The target is an HTH luxR-type domain-containing protein from Streptomyces.

Target sequence: MTSTVATPITPLTRAQKRVAAHLVCGLTNPEIAGEEHLSGDTVSSHVRVMRQNLHCPPRSSRAVLAHALLSHQQVPPPPPSLLRRAFEPDADDQLLISAIAEHSRPDDIARTARIPVGELRTRTDGLARRAGASNAAHLIGLAHTHGILGGEGSTAAEQPPAQPAGAAR

Starting binder sequence: NKELKKLKKILKKLEKILEEFFRIIEEFEKKPESEFSPRETEAYQEALYLVMAVVDMKNQIKREYKRLKKEEKKKKKRR

This is the structural model for those sequences.
């Protein structure tokens, strides 16, 4: 295991936290721009700086970024989905959720989740649909909401981010 | 179409609610968080959470509105 213990992050600014709150709810950059009355370029810049502040790779997926945002308690997890009453992933679903949260590249996700890469999109879309998630970032947000991620409850031995005590509600 | 009108009315109400919450958030944001009392910190976080909930509800309703509008277009093209 060669991962480092997480270094202290740079906390987000208020503007960045507002953008991040939408991101973990699954909004796209154009949707965030509309909600916050920002340009698309400004939203893109905020997302880039969030990656830097949280020590995420510059090309990390939005799902990986959402996981980092929530693990460092920079935003609360999203409210439960209005379209789905329950989110009860089985063991294979939980492995896939962990893989999506920790890896940005499809090959890495598929390998970690033990899924053929050609089946990854279908499996991820089905899981998101069952969870009531709009996309992978929202799926990771809901996984935090339901306690599947974010605590010490993750089954993956992959390096989770350091997490301070006490998440805000 | 009656369904589309109902969804549009709901969206308009949700936008109005969001405007009110954004005004509340802007009031909190006039000073640094380091100057917040514990009560103010709690209230600010609650307001942000409520904004997240209303935005999520609005977007789900927008998706339903677009779906129904597409179905109405398909029916008109068949005529």

All structures and binding effects described here are computed predictions, not measurements.

## Variant 1

Problem: Binder E29, in helix 1, lies against target R14 and forms a salt bridge with R18. In helix 2, Q45 has no steady partner and M57 touches target L82. What do E29→L, Q45→K and M57→V do?

Solution: The variant ranks worse than the starting design and has no reliable pose. Removing an acid and adding a lysine may suit this arginine-rich surface poorly, but no mutation is tested alone.

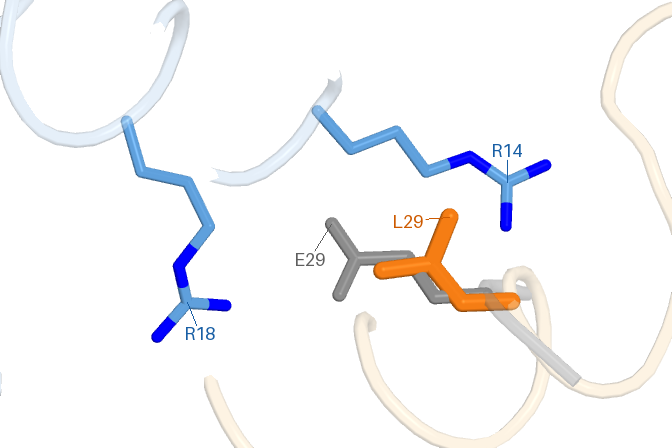
E29→L overlaid on the earlier pose near target R14 and R18, with the old side chain gray, the new one orange and target residues blue. Throughout, dashed lines are the polar contacts of just the one model drawn; the description keeps to bonds found in a majority of the models.

## Variant 2

Problem: Binder F22 (helix 1) grazes target R18, E35 and E36, Y44 (helix 2) grazes R14, and M57 touches L82. How do F22→Y, Y44→W and M57→L fare?

Solution: They are predicted to boost binding greatly, giving a new running best. Y22 packs against target R18 and E36 and hydrogen-bonds to H22 and E36. W44 lies against target R14 and K17, while L57 keeps the L82 contact. Binder I25 and L48 also settle against target R18, and L48 against A21. The added hydroxyl and the broader ring, suited to long basic side chains, plausibly share the credit.

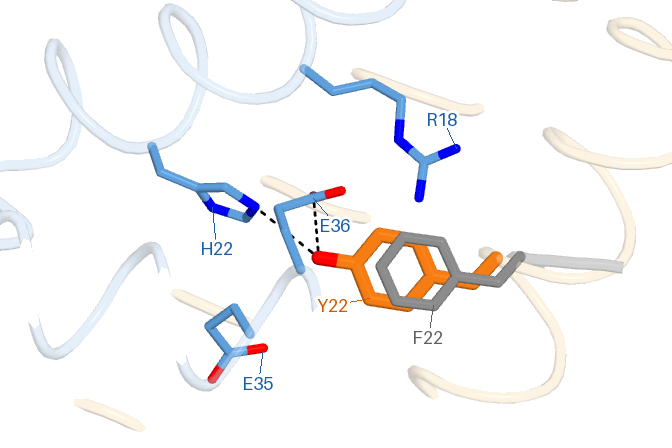
F22→Y with target R18, H22, E35 and E36.

## Variant 3

Problem: In binder helix 2, D56 skims target P80, S81 and H138, and K58 forms a salt bridge with E35. What follows from D56→E and K58→L?

Solution: The ranking is essentially unchanged, so the running best stays. The longer E56 hydrogen-bonds to target H138, while L58 has no steady contact. Gain and loss may cancel, or both may be minor.

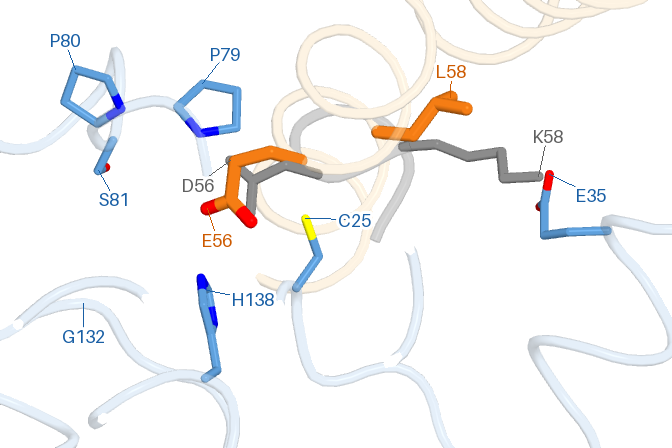
D56→E and K58→L with target E35, P79, P80, S81 and H138.

## Variant 4

Problem: Binder E33, in the loop between the helices, rests against target R14, and W44 covers R14 and K17. What happens with E33→Y and W44→Q?

Solution: This variant is expected to be a much weaker binder, and no dependable pose emerges. Both mutations alter the surroundings of target R14, so losing the broad ring, the nearby negative charge or both could be responsible.

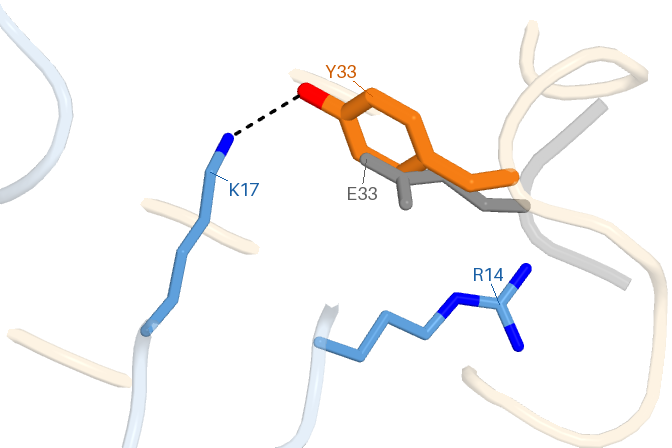
E33→Y with target R14 and K17.

## Variant 5

Problem: Binder E33 touches target R14, and Q60, in helix 2, touches L82. How do E33→Q and Q60→W compare with the running best?

Solution: The pair is computed to be unfavorable. Q33 still touches target R14, and W60 lies against L83 instead. The contacts explain little, though neutralizing an acid beside an arginine may carry a cost.

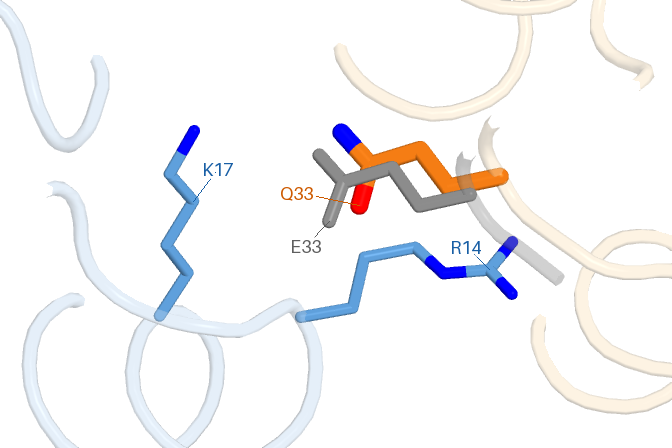
E33→Q with target R14 and K17.

## Variant 6

Problem: In binder helix 1, L18 brushes target E35, F28 brushes R14, and E29 touches R14 and pairs with R18. What do L18→K, F28→T and E29→S change?

Solution: The variant ranks about level and is not kept. K18 forms a salt bridge with target E35 and hydrogen-bonds to its backbone. T28 and S29 only skim target R14, and the bridge to R18 is gone. One charge pair may be compensating for another.

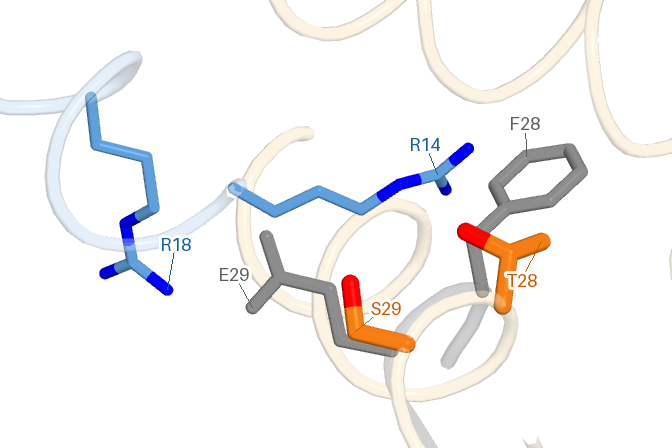
E29→S and F28→T with target R14 and R18.

## Variant 7

Problem: In binder helix 2, M52 nestles among target A21, C25, P76 and P79, and A53 touches P79. What is the effect of M52→Q and A53→D?

Solution: Together they are predicted to diminish binding sharply, leaving the pose uncertain. This patch is largely nonpolar. An aspartate pressed against proline would shed water without gaining a charge partner, making D53 a suspect, though Q52 may contribute.

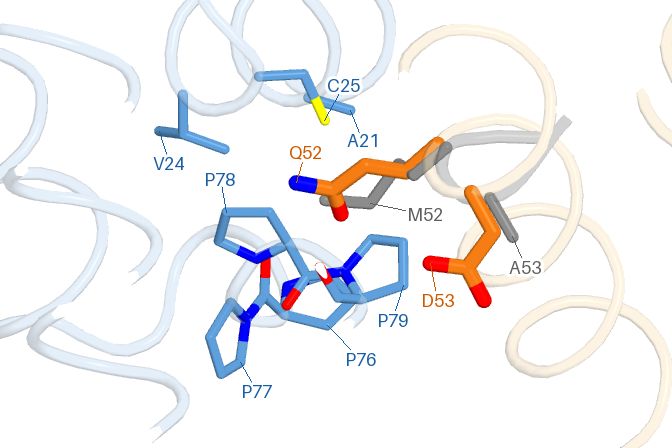
M52→Q and A53→D overlaid on the earlier pose, with target A21, C25, P76 and P79.

## Variant 8

Problem: Binder E29 contacts target R14 and R18, E33 contacts R14, and Q60 contacts L82. Where do E29→H, E33→P and Q60→A leave the design?

Solution: It ranks far worse and cannot be placed reliably on the target. Two acids disappear from beside the target's arginines, and proline may reshape the binder loop. These effects cannot be separated from shortening Q60.

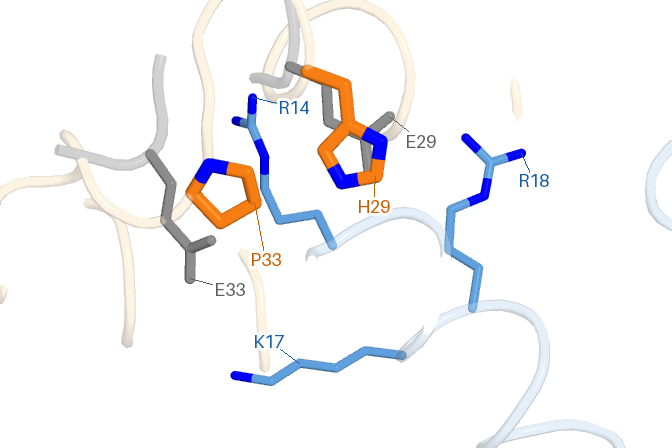
E33→P and E29→H overlaid on the earlier pose, with target R14, K17 and R18.

## Variant 9

Problem: Binder F36, in the loop, lies against target R14, while D56 only skims P80, S81 and H138. What results from F36→Q and D56→M?

Solution: The result is expected to be a stronger binder and becomes the running best. Q36 hydrogen-bonds to target R14, and M56 packs against C25 and P79. Binder E33 gains a salt bridge to R14, while binder K31 loses its backbone hydrogen bond there. Both mutations plausibly fit their surroundings, with an amide beside arginine and a flexible nonpolar chain beside cysteine and proline.

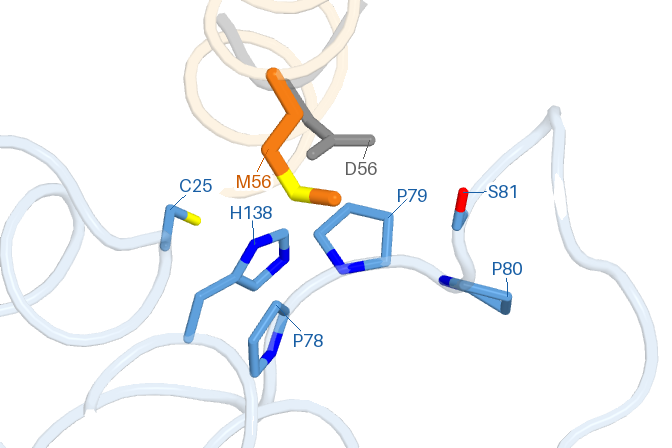
D56→M with target C25, P79, P80, S81 and H138.

## Variant 10

Problem: Binder F28 in helix 1 and T41 in helix 2 each make only glancing contact with target R14. How does the design respond to F28→A and T41→D?

Solution: The pair is computed to be favorable, and both mutations join the running best. D41 forms a salt bridge with target R14, while A28 remains marginal. The new charge pair is the likelier cause, although it is not tested alone.

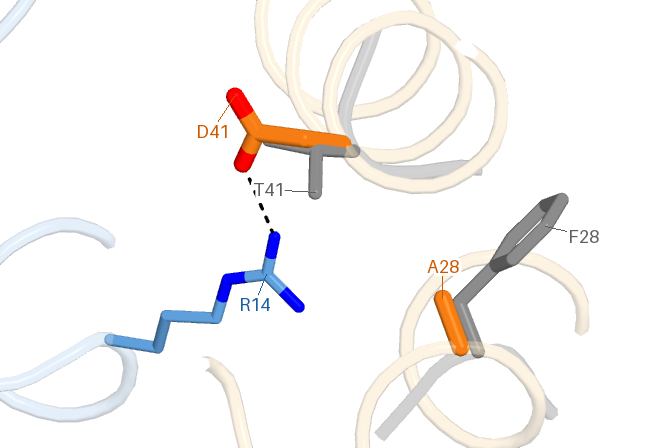
T41→D and F28→A with target R14.

## Variant 11

Problem: Binder Q45 has no steady partner, and M52 sits among target A21, C25, P76 and P79. What do Q45→W and M52→Q bring?

Solution: Predicted binding holds roughly steady, and neither is kept. W45 reaches target Q74, V75, P76, A162 and Q163. Q52 retains methionine's contacts and hydrogen-bonds to the backbone of target A21 and P76, which may repay the cost of burying an amide. Its tolerance here points toward A53→D in variant 7, although the accompanying residues differ.

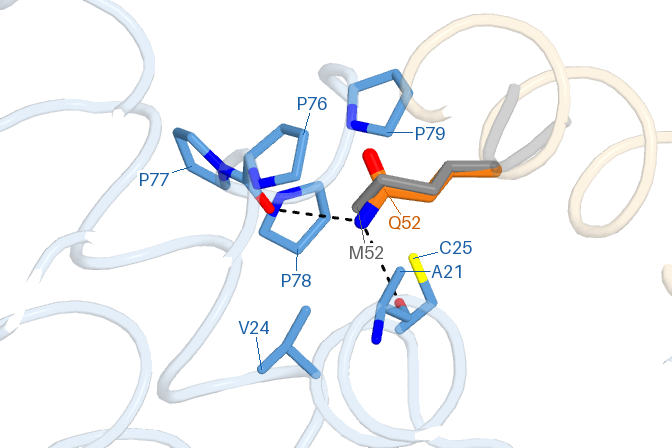
M52→Q with target A21, C25, P76 and P79.

## Variant 12

Problem: Binder E29 touches target R14 and pairs with R18, while N59, in helix 2, grazes L27. How do E29→L and N59→F rank?

Solution: They rank worse than the running best. L29 still touches target R14 but cannot form the R18 salt bridge. F59 packs against target L27, E31 and E35, and binder R63 pairs with target E31, but binder Y22 loses its hold on target E36. The lost polar contacts may outweigh the additions.

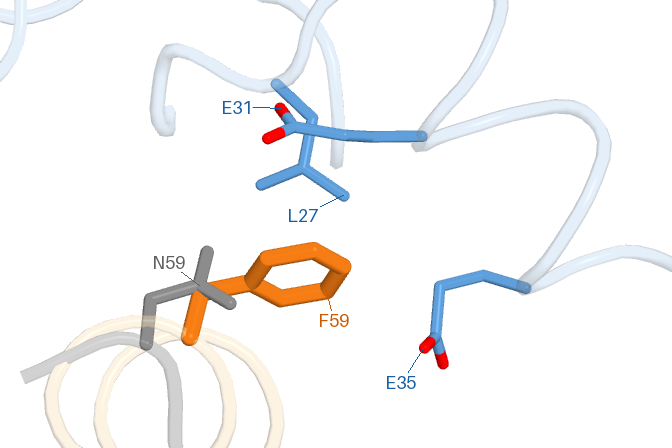
N59→F with target L27, E31 and E35.

## Variant 13

Problem: Binder Q45 lacks a steady contact, and Q60 now only brushes target S81 and L83. What comes of Q45→W and Q60→E?

Solution: The computed effect is about neutral, so the running best stands. W45 lies against target K17, V75 and P76, and E60 skims L82. As in variant 11, the tryptophan adds contacts without evident benefit, perhaps because they are peripheral.

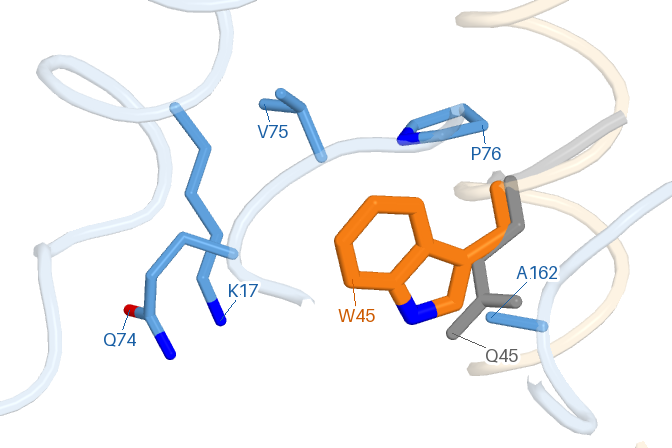
Q45→W with target K17, V75 and P76.

## Variant 14

Problem: Binder K8 and L14, in helix 1, have no steady target contact, whereas M52 touches target A21, C25, P76 and P79. What do K8→E, L14→A and M52→Q do?

Solution: The combination is predicted to diminish binding. E8 and A14 still lack steady contacts. Q52 again hydrogen-bonds to the backbone of target A21 and P76, and packs against C25 and P79. The contacts offer no clear explanation, though shortening L14 might loosen the binder's own helix packing.

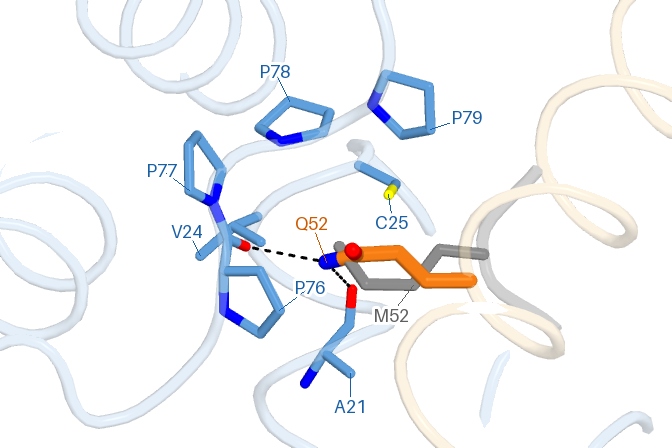
M52→Q with target A21, C25, P76 and P79.

## Variant 15

Problem: Binder L18 brushes target E35, and M52 occupies the patch formed by A21, C25, P76 and P79. How do L18→R and M52→W fare?

Solution: The variant ranks far worse, with no trustworthy pose. A positive charge at binder position 18 was tolerated in variant 6, so the likelier cause is a tryptophan too bulky for methionine's space.

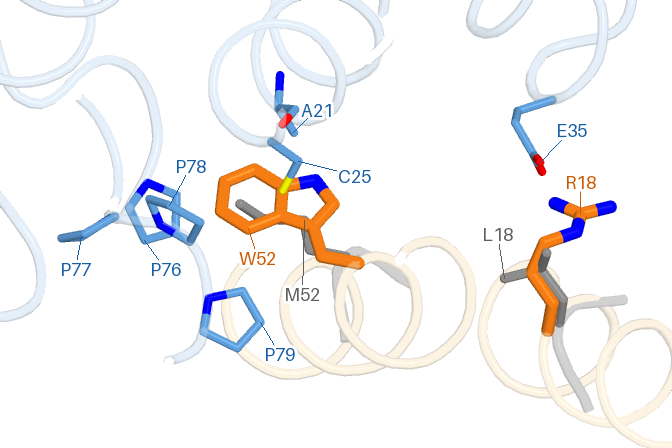
M52→W and L18→R with target A21, C25, E35, P76 and P79.

## What the predictions favor

The best design overall is variant 10, which ranks far better than the start and has a confidently predicted interface. It carries F22→Y, F28→A, F36→Q, T41→D, Y44→W, D56→M and M57→L.

Final binder sequence: NKELKKLKKILKKLEKILEEFYRIIEEAEKKPESEQSPREDEAWQEALYLVMAVVMLKNQIKREYKRLKKEEKKKKKRR

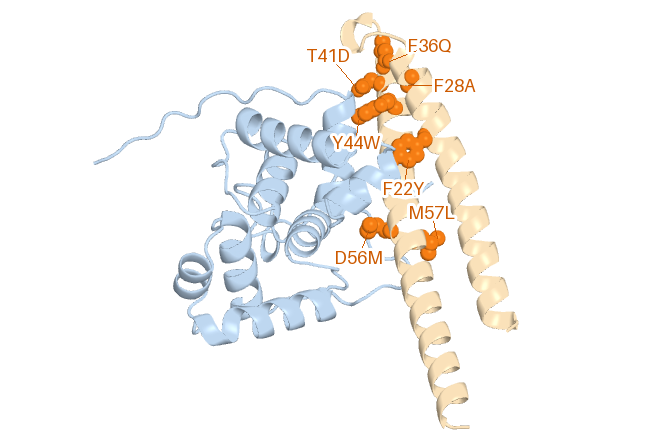
The final complex, with the target pale blue, the binder pale orange and side chains that differ from the start as orange spheres.

Around target R14, K17 and R18, the predictions favor acids at binder positions 29, 33 and 41, an amide at 36 and tryptophan at 44. Beside target H22 and E36, they favor tyrosine at binder position 22, whose hydroxyl adds hydrogen bonds. Binder K58 pairs with target E35, though it appears replaceable.

Across target A21, C25, L27, P76 and P79, they favor the largely nonpolar face formed by binder L48, Y49, M52, A53, V55 and M56. Position 52 seems to need a slender side chain, with glutamine sometimes tolerated.

Because the mutations came in groups, the cautions are inferences: avoid great bulk at binder position 52, charge at 53, a smaller polar residue at 44, and removing acids near the target's arginines without compensation. Extra aromatic contacts at binder positions 45, 59 and 60 bring no predicted gain in the combinations tried.